Biochemist: The target is a helix-turn-helix domain-containing protein from Acetobacteraceae: MMLIPTPADIECAAARQGQSIGDVCKRAGVARSTFQRWKSGETSPTISVLTKLVKALGENNETPDPNSEAA

The starting nanobody, numbered sequentially, is: EVQLVESGGGLVQPGGSLRLSCAASGYTSSILGTGWYRQAPGKGREFVAAIYLAGSIDYADSVKGRFTISRDNSKNTVYLQMNSLRAEDTAVYYCAAATPHLVDGLYWGQGTQVTVSS

Structural biologist: All the structures and binding effects here are predictions, and none is measured.

Biochemist: The first design changes the binder's CDR2 with Leu53Tyr. What does the leucine touch, and what happens?

Structural biologist: It rests against Cys12, Ala13 and Arg16 on a target helix. The change is expected to hurt. No reliable binding pose emerges, perhaps because the ring is too bulky there.

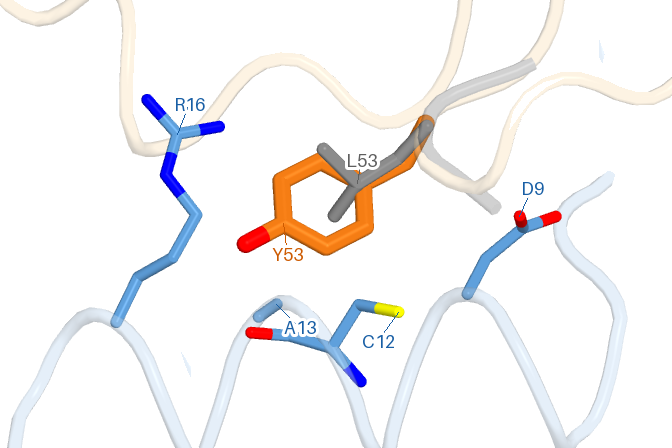
Leu53Tyr overlaid on the parent's pose, with the old side chain gray, the new one orange, and target Asp9, Cys12, Ala13 and Arg16 blue. In every panel, a dashed line is a polar contact in that particular model; the text follows the consensus of the predictions, so the two can differ.

Biochemist: What about Gly33Trp in CDR1, where glycine only grazes target Leu3?

Structural biologist: Predicted affinity is about the same. The binder adopts a different pose, with tryptophan against target Val54 and Lys55, so it may simply trade one fit for another. The parent sequence stays.

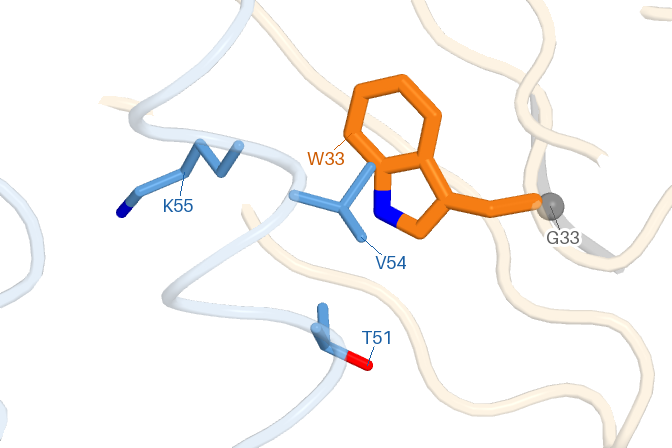
Gly33Trp with the old binder overlaid on the new pose, beside target Thr51, Val54 and Lys55.

Biochemist: Binder Gly35, also in CDR1, hardly reaches target Leu3 either. How does Gly35Asp fare?

Structural biologist: It is predicted to destabilize the complex, and the binder's placement becomes uncertain. A charge beside a hydrophobic leucine could be costly to bury.

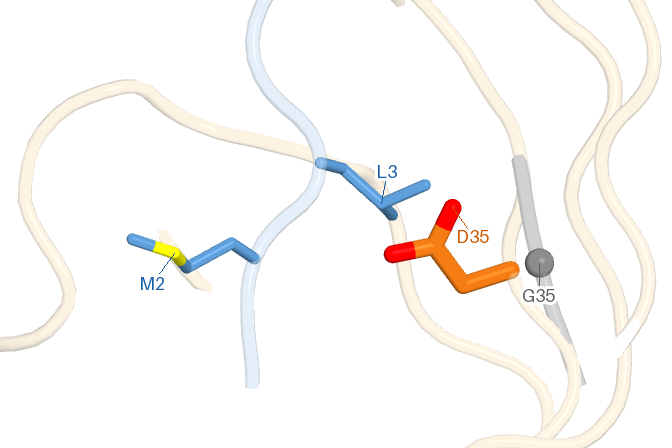
Gly35Asp overlaid on the parent's pose, with target Met2 and Leu3.

Biochemist: And Tyr52Trp in CDR2?

Structural biologist: The tyrosine lies against target Leu3 and Asp9. With tryptophan, predicted affinity is lower and no pose is convincing. Both are aromatic, but the larger ring system may not fit the same space.

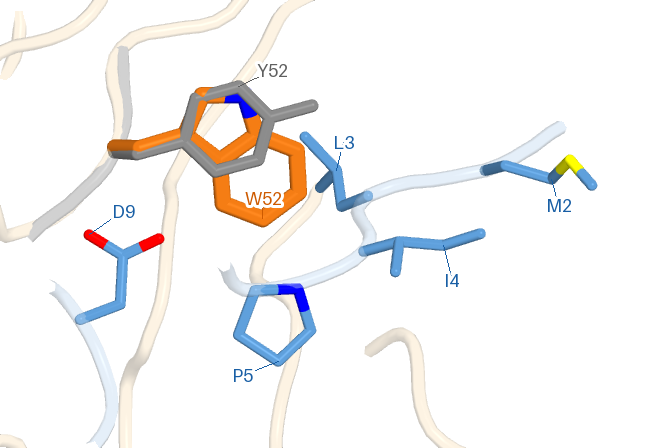
Tyr52Trp overlaid on the parent's pose, with target Met2, Leu3, Ile4, Pro5 and Asp9.

Biochemist: Gly33Ala returns to a glycine that skims target Leu3. What does a methyl group do?

Structural biologist: It is predicted to boost binding. Alanine now sits against Leu3, probably filling a small hydrophobic gap where tryptophan is too large. Gly33Ala joins the parent sequence.

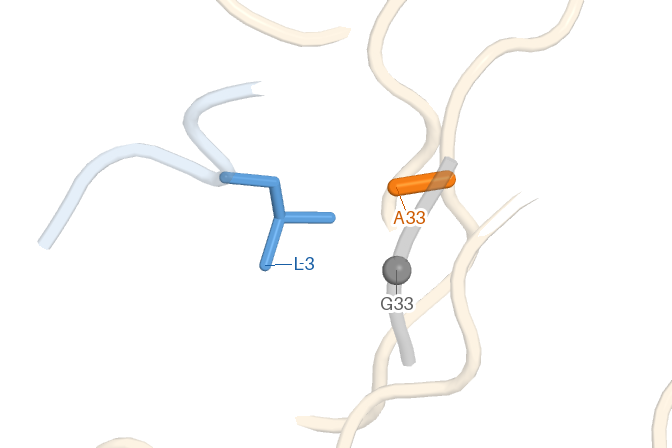
Gly33Ala beside target Leu3.

Biochemist: In CDR1, Ser29 makes a backbone hydrogen bond to target Arg16. What follows from Ser29Asn?

Structural biologist: Predicted binding is essentially unchanged, so serine stays. Asparagine only brushes Arg16, which suggests that the hydrogen bond contributes little by itself.

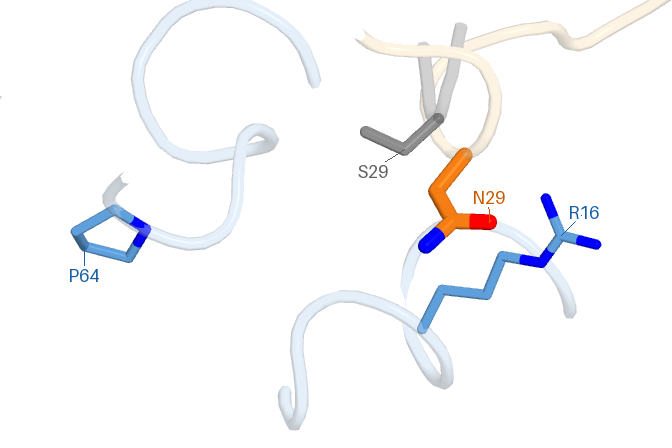
Ser29Asn with target Arg16 and Pro64.

Biochemist: And Ser29Tyr, replacing that same serine?

Structural biologist: Predicted affinity is higher. Tyrosine keeps the backbone bond to target Arg16 and reaches target Pro64. In CDR3, Leu102 gains contact with target Pro5, and Val103 with target Thr51. Aromatic rings pair well with proline, which may explain the gain, though the CDR3 contacts could contribute. Ser29Tyr is carried forward with Gly33Ala.

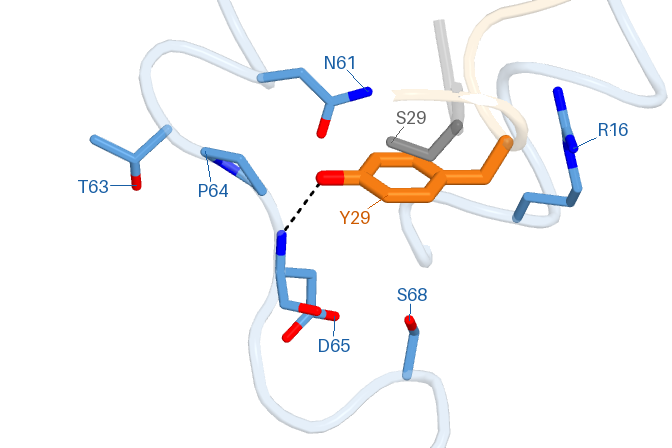
Ser29Tyr with target Arg16, Asn61, Thr63, Pro64, Asp65 and Ser68.

Biochemist: What does Tyr27Asn do, nearby in CDR1?

Structural biologist: That tyrosine has no consistent partner on the target. The change is expected to be neutral and is not kept. Asparagine scarcely meets target Asn61, so the position seems peripheral.

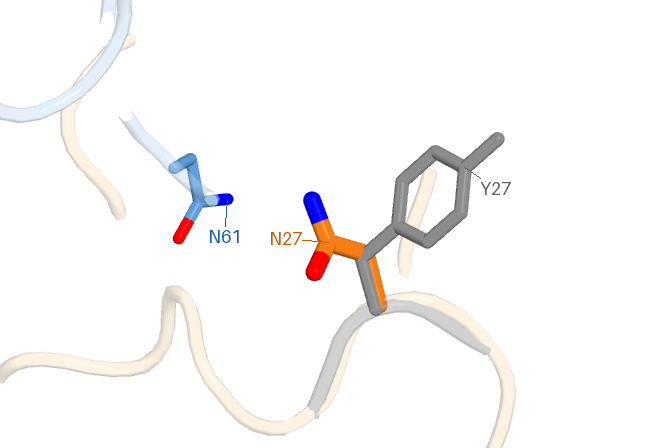
Tyr27Asn with the old binder overlaid on the new pose, near target Asn61.

Biochemist: Binder Leu53 now makes a backbone hydrogen bond to target Asp9, besides touching Cys12, Ala13 and Arg16. What about Leu53Phe?

Structural biologist: It is predicted to diminish binding sharply, leaving no dependable pose. Since tyrosine also loses here, the likely trouble is the ring's size and shape rather than a hydroxyl.

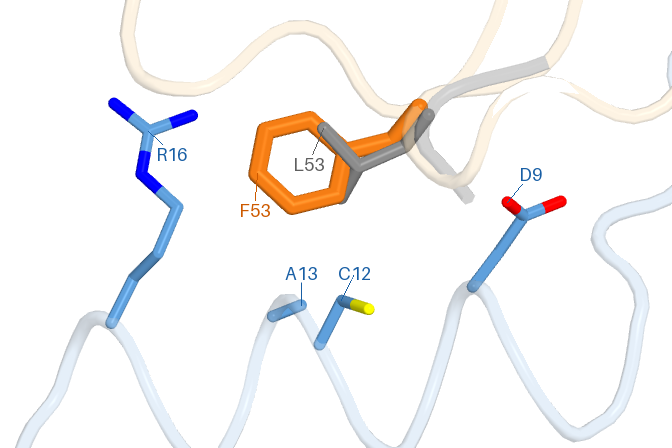
Leu53Phe with target Asp9, Cys12, Ala13 and Arg16.

Biochemist: How does the neighboring change, Ala54Thr, turn out?

Structural biologist: The alanine nestles against target Ala8 and Asp9, and its backbone hydrogen-bonds to Asp9. Threonine is expected to hurt badly. The binder cannot be placed with confidence, possibly because a branched side chain crowds this close approach to the helix.

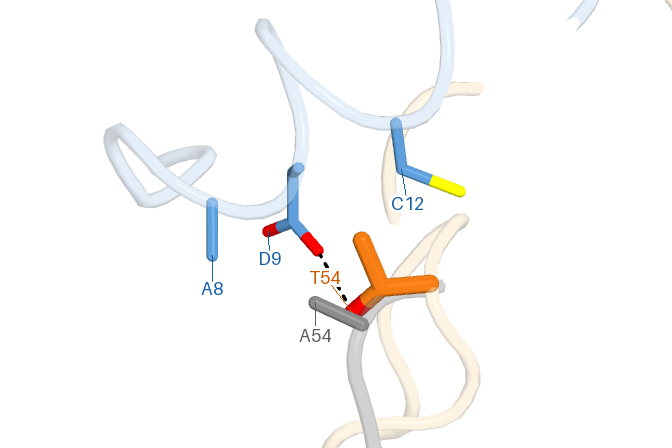
Ala54Thr with target Ala8, Asp9 and Cys12.

Biochemist: Gly35Arg puts a positive charge where glycine just brushes target Leu3. What is the result?

Structural biologist: Predicted affinity is far lower, with no trustworthy pose. Both charges do poorly here, so I suspect there is little room, or that burying either is costly.

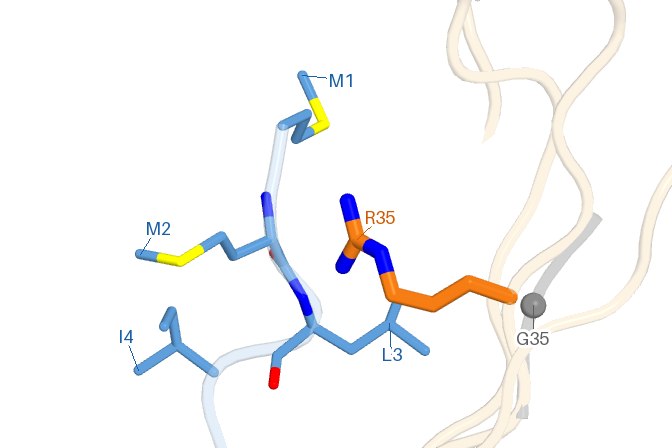
Gly35Arg overlaid on the parent's pose, with target Met1, Met2, Leu3 and Ile4.

Biochemist: In CDR3, Thr99 makes glancing contact with target Val54. What about Thr99Ser?

Structural biologist: Predicted affinity holds steady, and threonine stays. Serine touches Val54 just as lightly, while binder Leu32 gains contact with that valine and binder Leu102 loses target Pro5. The threonine's methyl appears dispensable.

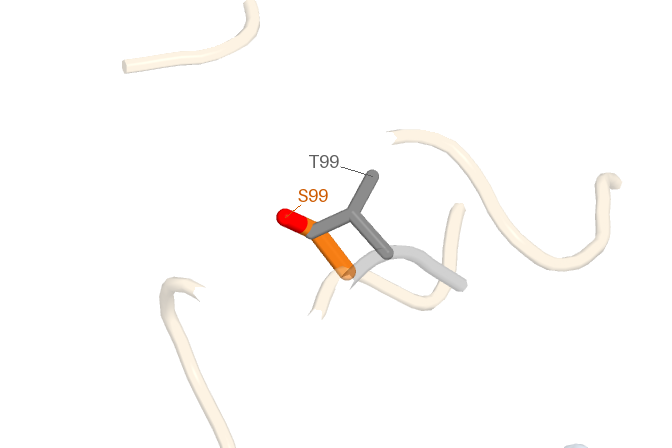
Thr99Ser, with no target residue close enough to draw.

Biochemist: Next to it, binder Pro100 lies against target Val54, Leu57 and Gly58. What does Pro100Glu do?

Structural biologist: It is expected to make little difference, so proline remains. Glutamate retains only Gly58. Binder Tyr29 loses its backbone bond to target Arg16, while binder Leu32 gains target Val54. These shifts may partly offset each other, but they do not clearly explain the tie.

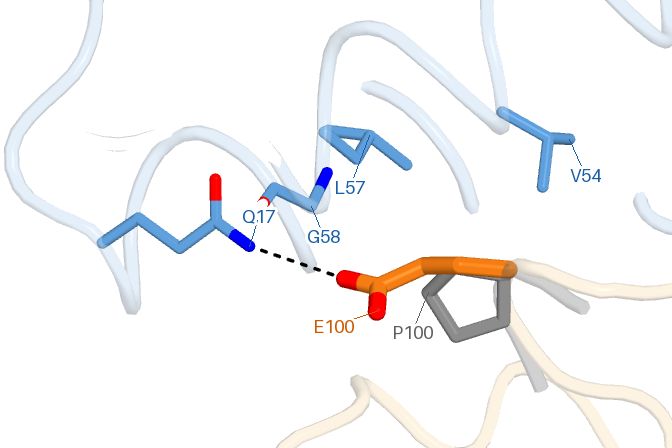
Pro100Glu with target Gln17, Val54, Leu57 and Gly58.

Biochemist: And Leu32His in CDR1?

Structural biologist: In the parent sequence, this leucine contacts target Pro5. Histidine is predicted to destabilize the complex severely. No clear pose remains, plausibly because a polar ring is a poor match for that hydrophobic surface.

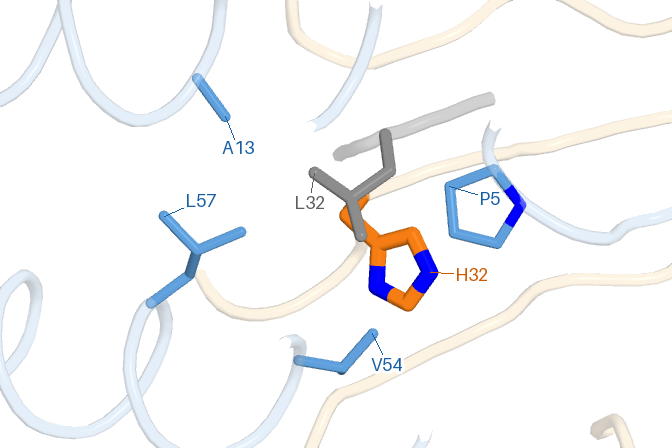
Leu32His with target Pro5, Ala13, Val54 and Leu57.

Biochemist: Leu53Pro replaces the CDR2 leucine that bonds to target Asp9 and touches Cys12, Ala13 and Arg16. How does it fare?

Structural biologist: Predicted affinity is much lower, and the pose is unresolved. Proline has no backbone NH to donate to Asp9, and it could also distort the loop and cover less of the helix.

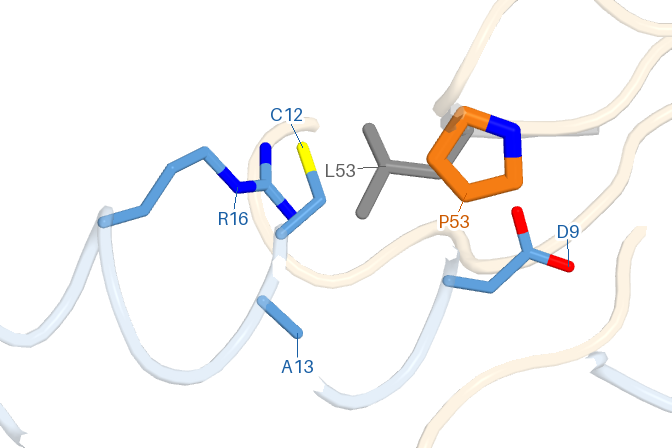
Leu53Pro overlaid on the parent's pose, with target Asp9, Cys12, Ala13 and Arg16.

Biochemist: What about Ala98Arg in CDR3, where alanine rests on target Leu3?

Structural biologist: It is predicted to stabilize the complex greatly. Arginine lies along target Met1 and hydrogen-bonds to the backbone of Met2. Binder Leu32 gains target Val54 and Leu57, and binder Val103 gains Val54 too, while binder Leu102 loses target Pro5. Arginine's long stem and hydrogen-bonding tip probably suit the target's N-terminal loop, and the added helix contacts may also help. The change is kept.

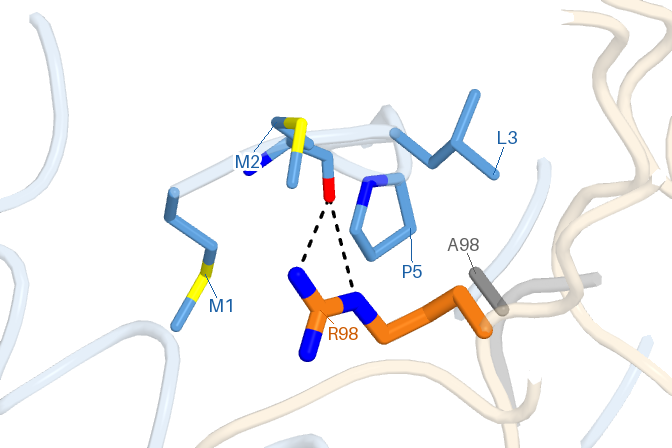
Ala98Arg with target Met1, Met2, Leu3 and Pro5.

Biochemist: Which design is best overall?

Structural biologist: The one combining Ser29Tyr, Gly33Ala and Ala98Arg. Its predicted affinity is far higher than the starting nanobody's, and its interface is modelled with confidence.

Its sequence is: EVQLVESGGGLVQPGGSLRLSCAASGYTYSILATGWYRQAPGKGREFVAAIYLAGSIDYADSVKGRFTISRDNSKNTVYLQMNSLRAEDTAVYYCAARTPHLVDGLYWGQGTQVTVSS

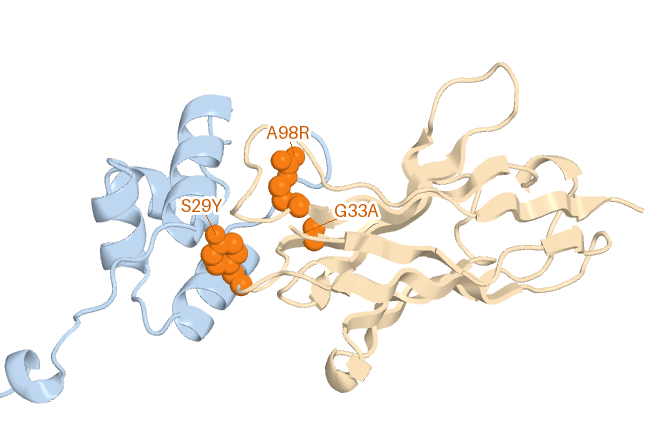
The whole final complex, with the target pale blue, the binder pale orange and the changed side chains as orange spheres.

Biochemist: So what does this target want from a binder?

Structural biologist: The predictions favor mostly hydrophobic coverage of its N-terminal loop and two helical patches. Binder Ala33, Tyr37, Tyr52 and Leu106 surround target Leu3, while binder Trp108 meets target Met2. Around that loop, the preferred choices are a small methyl at binder position 33, tyrosine over tryptophan at 52, and an arginine at 98 that reaches the target's backbone.

On the helix bearing target Asp9, the predictions favor binder Leu53 and Ala54, one aliphatic and one small, both bonding to that aspartate through their backbones. Binder Leu32, Pro100 and Val103 cover the patch from target Thr51 to Gly58, with Leu32 also touching target Pro5. Tyrosine is favored at binder position 29, although it is not among the final model's main contacts.

Binder positions 27, 99 and 100 tolerate the changes tried, without predicted gain. The predictions argue against aromatic rings or proline at 53, threonine at 54, histidine at 32, and either charge in place of glycine at 35.